The starting design was a 125-residue nanobody set against an archaeal DUF424 domain-containing protein.

Target: MSWFFIKLHTSPNGVVLAVCDAELLGKTIEAEDGLKLEVSEKFYGGEKVDEEELIRLLSEASFSNLLGEKAVKIAIDNGFAHPNSVISFGGVPHLIIMHL

Starting nanobody: QVQLQESGGGLVQAGGSLRLSCAASGGTALIFSMGWFRQAPGKEREFVAASRWSDGSTYYADSVRGRFTISRDNAKNTVYLEMNSLKPEDTAVYYCAATAMPLDGRITEKTADFWGQGTQVTVSS

The predicted pose of the binder on its target:
Amino acid sequence: MSWFFIKLHTSPNGVVLAVCDAELLGKTIEAEDGLKLEVSEKFYGGEKVDEEELIRLLSEASFSNLLGEKAVKIAIDNGFAHPNSVISFGGVPHLIIMHL
Amino acid sequence: QVQLQESGGGLVQAGGSLRLSCAASGGTALIFSMGWFRQAPGKEREFVAASRWSDGSTYYADSVRGRFTISRDNAKNTVYLEMNSLKPEDTAVYYCAATAMPLDGRITEKTADFWGQGTQVTVSS
């Protein structure tokens, strides 16, 4: 059973669904050049959801920002994005989606 | 699609000033940070300055600190680079860049998700 944190970010430019694998929340990921990504509760720390709910949320979203191997795999496996759109930061997959 | 459009480049004498603008359009809700890189002829593209969307933090390359100021207008999705005390060494094509990664720090070539077309700045002696 895989768990995810999700958070909606509303702005005049639209709504972004932020998603991370639950085990990543609060961790710091470091790249080879010393640049750091804190997996912040402010950006990713919202509601805890399972895979079924994540798929539903992705189907309704306008923009998404996903961090983590499990979240990114779900998005790709369910046809929300192509694997070529995935980038890696410190070995952790990151994916942005502009939904149709 | 996120698009970045630079403006404000040109020719200026050493010691002079220029202000660059970069307007973002499209899926701009995704943008976490915006900033500037530059590429002189025959050189690698290098970081100049960045501004983080969420808290307004700013970051500068050592070579421009104290001379350049980055600022932004979030309502217009626009970032500005005020360049003062310009030197011939500042001659380059300046590129606007943006990232959707919630990075702690400056933008890098690897983490920049969106790039502008570039604007030429030429500083004559």
């Amino acid at each position: 059973m895989s768990w995810f944190f999700i958070k909606l970010h509303t702005s005049p430019n639209g709504v972004v669904l932020a998603v991370c694998d639950a085990e990543l929340l609060g961790k710091t990921i470091e790249a080879e050049d010393g640049l750091k990504l804190e997996v912040s509760e402010k950006f990713y720390g919202g509601e805890k959801v399972d895979e079924e709910e994540l798929i539903r949320l992705l189907s309704e979203a306008s923009f998404s920002n996903l961090l983590g191997e499990k979240a990114v795999k779900i998005a790709i496996d369910n046809g929300f994005a192509h694997p070529n759109s995935v980038i890696s930061f410190g070995g952790v997959p990151h994916l942005i989606i502009m939904h149709l | 699609q996120v698009q970045l459009q630079e403006s404000g480049g040109g020719l200026v004498q050493a010691g002079g000033s220029l202000r660059l603008s970069c307007a973002a359009s499209g899926g701009t809700a995704l943008i976490f940070s915006m900033g500037w890189f530059r590429q002189a002829p025959g050189k690698e593209r290098e970081f100049v300055a960045a501004s983080r969307w969420s808290d307004g933090s700013t970051y500068y390359a050592d070579s421009v600190r104290g001379r350049f100021t980055i600022s932004r207008d979030n309502a217009k999705n626009t970032v500005y680079l005020e360049m003062n005390s310009l030197k011939p060494e500042d001659t380059a094509v300046y590129y606007c860049a943006a990232t959707a990664m919630p990075l702690d720090g400056r933008i890098t070539e690897k983490t920049a998700d969106f790039w502008g077309q570039g604007t030429q700045v030429t500083v004559s002696s």

Every structure and effect on binding described here was computed, not measured. With each chain numbered sequentially, the nanobody's CDR1 lay against the target's Asn13 loop and nearby strands, while CDR3 reached Phe89, His94 and Ile96 on the strands and the helical Phe43 and Tyr44. Edits were always to the nanobody, and their contact partners belonged to the target.

We began with Gly105Tyr, at a CDR3 glycine with no steady partner. The variant showed much poorer predicted binding and could not be placed reliably. The loop may have needed glycine's flexibility.

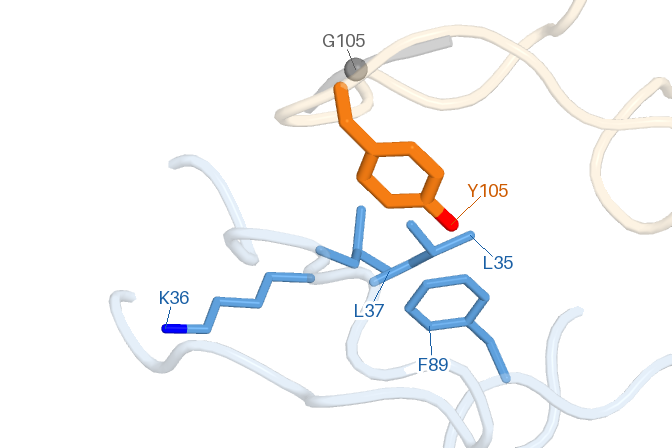
Gly105Tyr near Leu35, Leu37 and Phe89, with the old side chain gray, the new one orange and target residues blue. In every panel, a dashed line is a polar contact in that particular model; a bond that most other predictions lack is treated as absent in the text.

Lys110Arg changed a CDR3 lysine that grazed Glu32. It improved predicted binding and became the parent sequence. Arginine hydrogen-bonded to the Ser88 backbone, a reach its broad guanidinium group probably helped, although the nanobody's Leu30 lost Ile96.

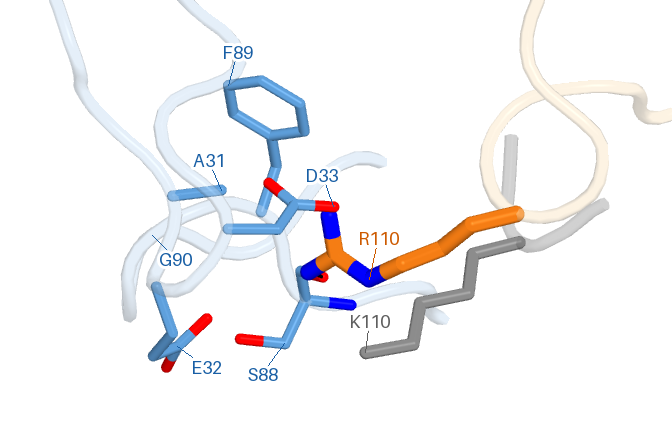
Lys110Arg near Glu32, Asp33 and Ser88.

Ala29Tyr + Phe32Leu + Leu103Phe + Phe114Tyr altered residues touching, respectively, the Asn13/Gly14/Phe63 patch, Phe43, Phe89 and Ile96. This design was expected to lose much of its affinity. No dependable pose emerged, and no single edit could be blamed.

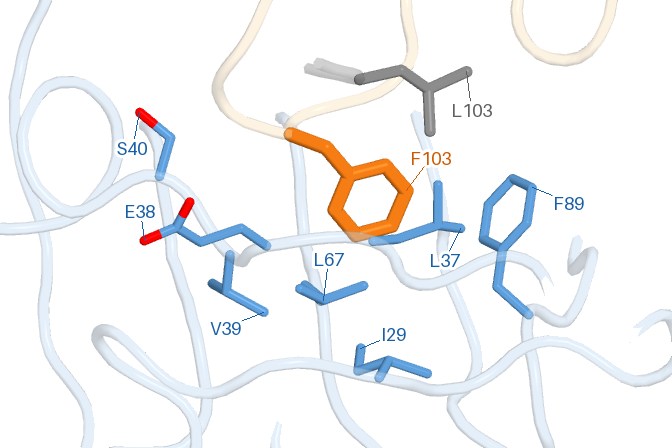
Leu103Phe near Leu37 and Phe89.

Leu103Tyr replaced the CDR3 leucine resting on Phe89. The variant showed poorer predicted binding. Tyrosine met Leu37 instead, suggesting that giving up Phe89 was costly.

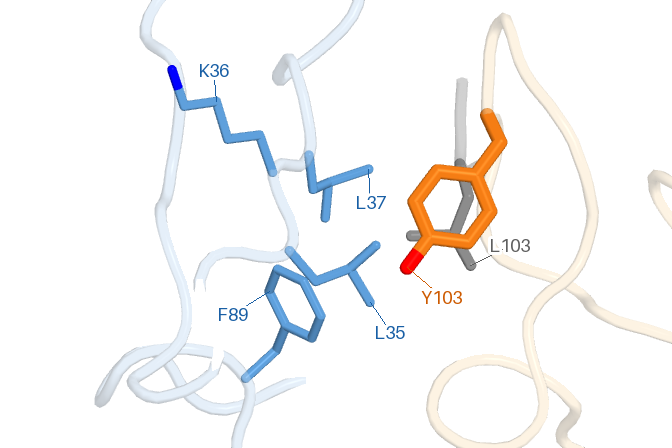
Leu103Tyr near Leu37 and Phe89.

Leu30Phe enlarged a CDR1 residue lying against Phe63 and Met98. It severely impaired modelled binding. The ring added Ile96 and the nanobody's Trp53 reached Phe43, but its Ala29 lost Gly14 and Phe63, and framework Asn77 lost its hydrogen bond to Asn13. The extra bulk probably displaced CDR1.

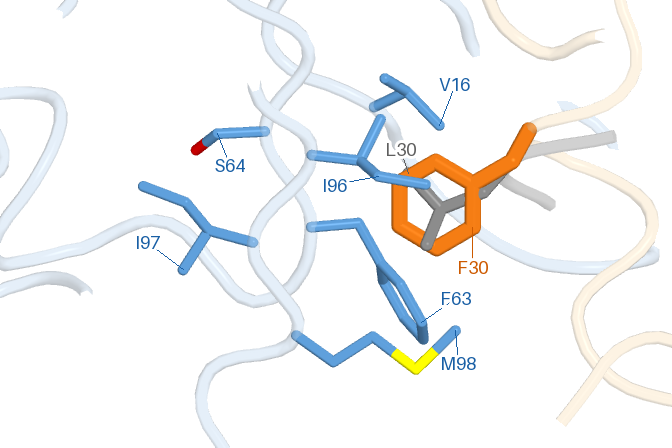
Leu30Phe near Phe63, Ile96 and Met98.

Thr111Lys changed another CDR3 neighbor of Phe89. The variant was predicted to lose affinity. Lysine kept that contact and the nanobody's Met101 gained Leu37, so the contacts did not explain the decline.

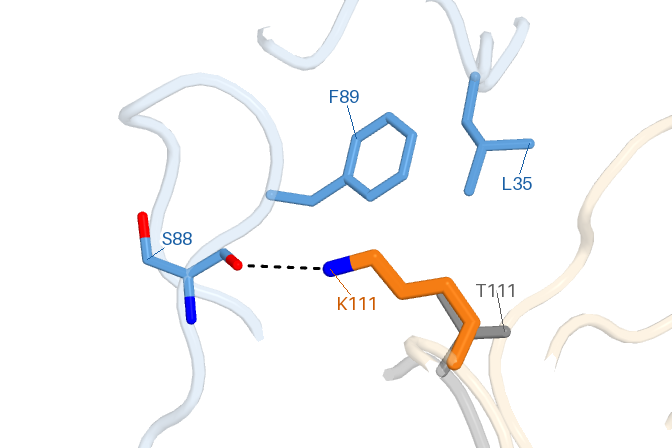
Thr111Lys near Leu35 and Phe89.

Thr28Arg replaced a CDR1 threonine that only brushed Asn13 in the parent sequence. Predicted binding was far poorer. With no trustworthy placement, the cause remained unclear.

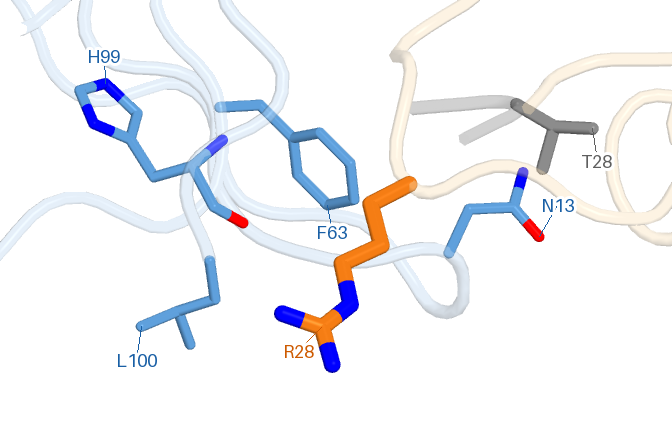
Thr28Arg near Asn13 and Phe63, with the variant laid onto the earlier design's pose.

Met101His changed the CDR3 residue nestled against Phe89 and His94. It greatly impaired predicted binding. Histidine kept both, added Ile87 and hydrogen-bonded to His94, while the nanobody's Arg52 and Pro102 engaged Glu38. However, its Ala29 left Asn13, Gly14 and Phe63 for Val16, so the new polar bonds may have come at the price of shifting CDR1.

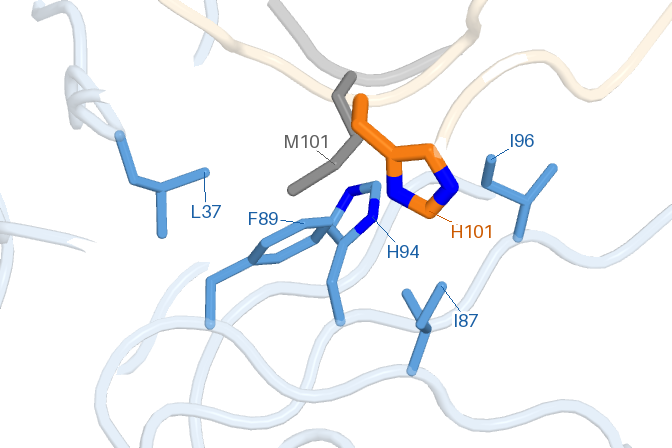
Met101His near Ile87, Phe89 and His94.

Asp113His replaced a CDR3 aspartate beside Ile96. The variant was expected to gain affinity and became the parent sequence. Histidine touched both Ile87 and Ile96, and the nanobody's Leu30 regained Ile96. A largely neutral ring plausibly suited these hydrophobic residues better than a carboxylate.

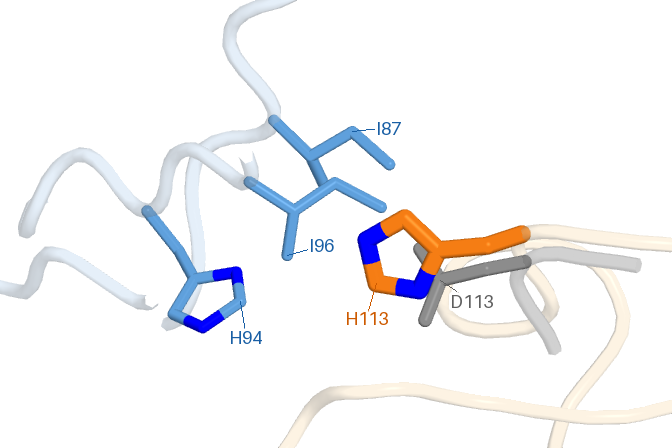
Asp113His near Ile87, His94 and Ile96.

Ala100Val enlarged a CDR3 residue that touched Ile96 and hydrogen-bonded through its backbone to Asn65. The design showed poorer predicted binding. Valine preserved both interactions, but the nanobody's His113 lost Ile96, hinting at crowding.

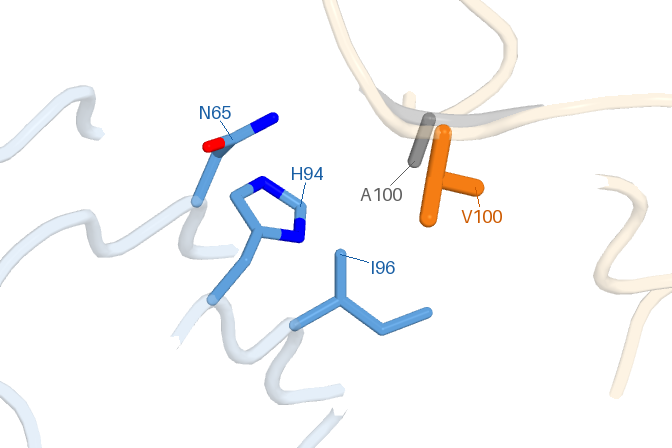
Ala100Val near Asn65 and Ile96.

Leu103Tyr returned on this newer parent sequence, where leucine touched Leu37 and Phe89. It impaired modelled binding. Tyrosine lay against Leu35 and Leu37, and the nanobody's Leu30 lost Val16. Once again, leaving Phe89 was a plausible cost.

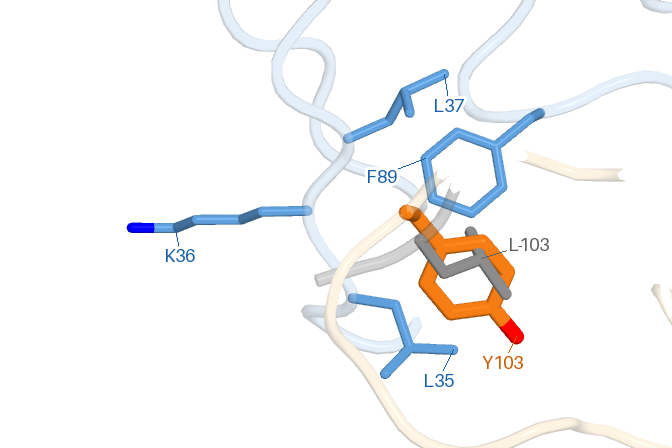
Leu103Tyr near Leu35, Leu37 and Phe89.

Leu30Gly removed the side chain sitting among Val16, Phe63, Ile96 and Met98. The variant was predicted to lose affinity. Glycine only skimmed Val16 and Phe63, while the nanobody's Ala29 lost Phe63 and its Asn77 lost Asn13. Leucine apparently fitted this patch well enough to steady the surrounding contacts.

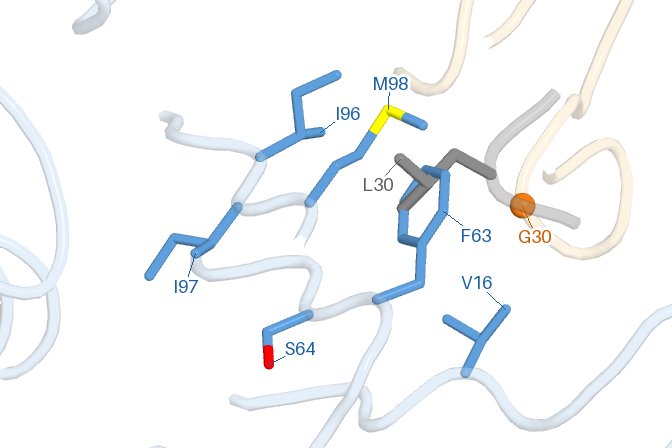
Leu30Gly near Val16, Phe63, Ile96 and Met98.

Ala29Asn + Phe32Met + Ala100Thr + Pro102Tyr changed residues touching, respectively, Asn13/Gly14/Phe63, Phe43, Asn65/Ile96 and Leu37/Tyr44. The design showed much poorer predicted binding. Met32 kept Phe43, and new hydrogen bonds joined Asn29 to the Gly14 backbone, Thr100 to His94 and Tyr102's backbone to Glu38. Yet position 29 lost Phe63, position 102 lost Leu37 and Tyr44, Asn77 lost Asn13, and Phe114 lost Ile96. Together, those losses probably outweighed the gains.

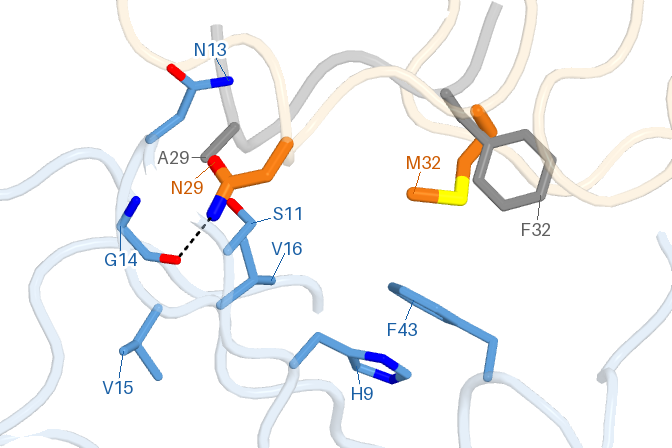
Ala29Asn + Phe32Met near Gly14, Val16 and Phe43.

Next came Phe32Tyr + Trp53Leu + Met101Leu + Leu103Tyr. Phe32 had touched Phe43, Trp53 in CDR2 had no steady partner, Met101 had met Ile87, Phe89 and His94, and Leu103 had met Leu37 and Phe89. The combination greatly improved predicted binding and became the parent sequence. Tyr32 and Leu101 kept their predecessors' partners, and Leu53 stayed free. Tyr103 now spanned Leu35, Leu37 and Phe89. The accompanying edits may have let it extend its reach while retaining Phe89, though none could be credited individually.

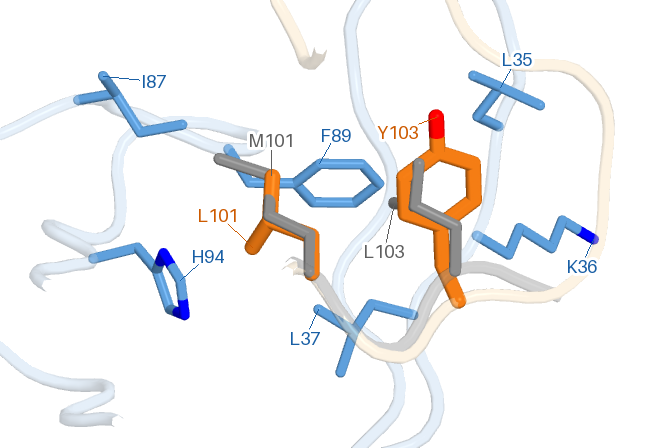
Met101Leu + Leu103Tyr near Leu35, Leu37, Ile87, Phe89 and His94.

Thr111Glu put an acid in place of the threonine against Phe89. The variant was expected to lose much of its affinity. Glutamate kept Phe89 but sat near the like-charged Asp33. The nanobody's Thr108 gained Leu35, while its Arg110 lost a salt bridge to Asp33 and its Leu101 lost Ile87. Repulsion probably contributed, but since lysine had also fared poorly, this position may prefer a short, neutral side chain.

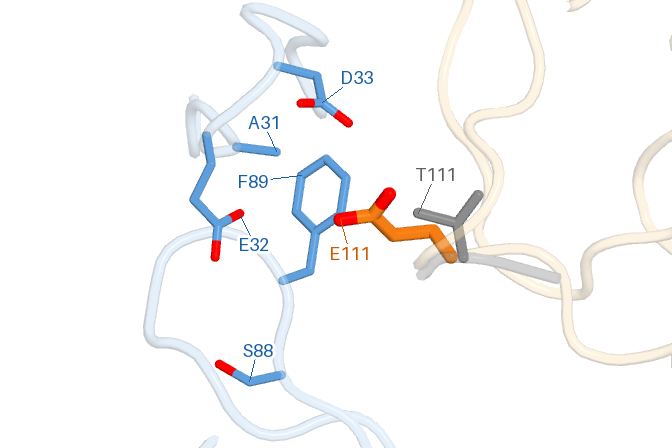
Thr111Glu near Glu32, Asp33 and Phe89.

Then came Gly27Arg + Thr28Leu + Leu30Ile + Ala100Leu. Gly27 had grazed Phe63 and Met98, and Thr28 had grazed Asn13. Leu30 had filled its hydrophobic patch, and Ala100 had held Asn65 and Ile96. The design showed far poorer predicted binding and no reliable pose. Crowding was possible, but the edits could not be separated.

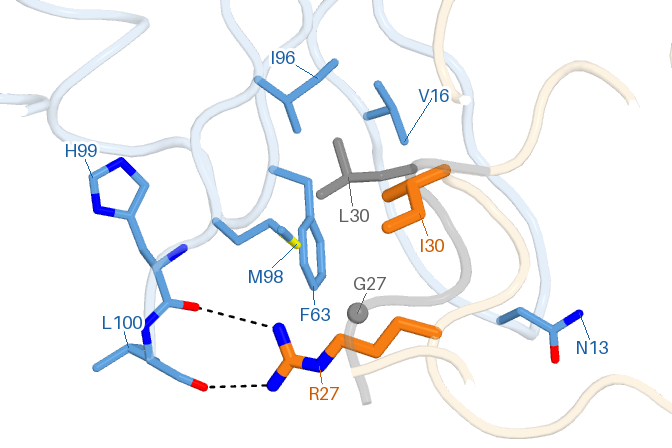
Gly27Arg + Leu30Ile near Val16, Phe63 and Met98.

Thr28Phe + Ala100Gln + Arg106Phe + His113Tyr replaced residues that, respectively, brushed Asn13, held Asn65/Ile96, skimmed Asp33/Leu35 and touched Ile87/Ile96. These edits severely impaired predicted binding. The nanobody's position was too uncertain to reveal why, though every design that enlarged Thr28 or Ala100 had fared worse.

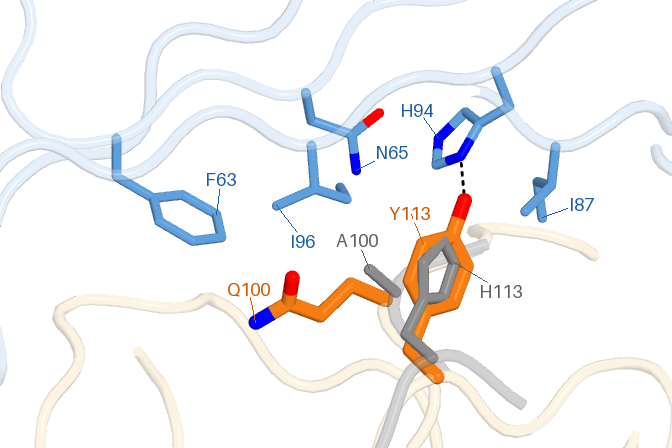
Ala100Gln + His113Tyr near Asn65, Ile87 and Ile96.

The best design overall carried Phe32Tyr + Trp53Leu + Met101Leu + Leu103Tyr + Lys110Arg + Asp113His. It was predicted to bind far better than the start, with a confidently modelled interface.

Best nanobody: QVQLQESGGGLVQAGGSLRLSCAASGGTALIYSMGWFRQAPGKEREFVAASRLSDGSTYYADSVRGRFTISRDNAKNTVYLEMNSLKPEDTAVYYCAATALPYDGRITERTAHFWGQGTQVTVSS

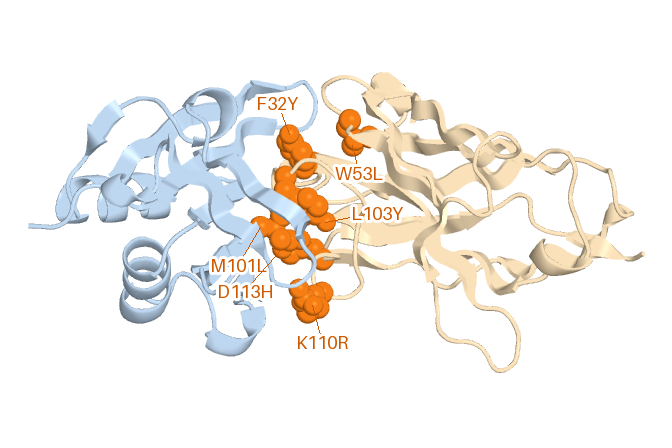
The whole final complex, with the target pale blue, the nanobody pale orange and side chains differing from the start as orange spheres.

For this target, the predictions favored close hydrophobic fit with a few polar anchors. In CDR1, that meant small Ala29 by Gly14 and Phe63, Leu30 among Val16, Phe63, Ile96 and Met98, and an aromatic at 32 against Phe43, with framework Asn77 bonded to Asn13.

In CDR3, they favored small Ala100 with its backbone bonded to Asn65, Pro102 against the helix, and nonpolar Leu101 and compact Thr111 around Phe89. His113 and Phe114 covered Ile96, while positively charged Arg110 formed salt bridges with Glu32 and Asp33. Tyr103 was favored only alongside its companion edits, where it retained Phe89.

They argued against bulk at nanobody positions 28, 100 and 105, resizing Leu30, either charge at 111, and new hydrogen bonds gained at the expense of CDR1's fit.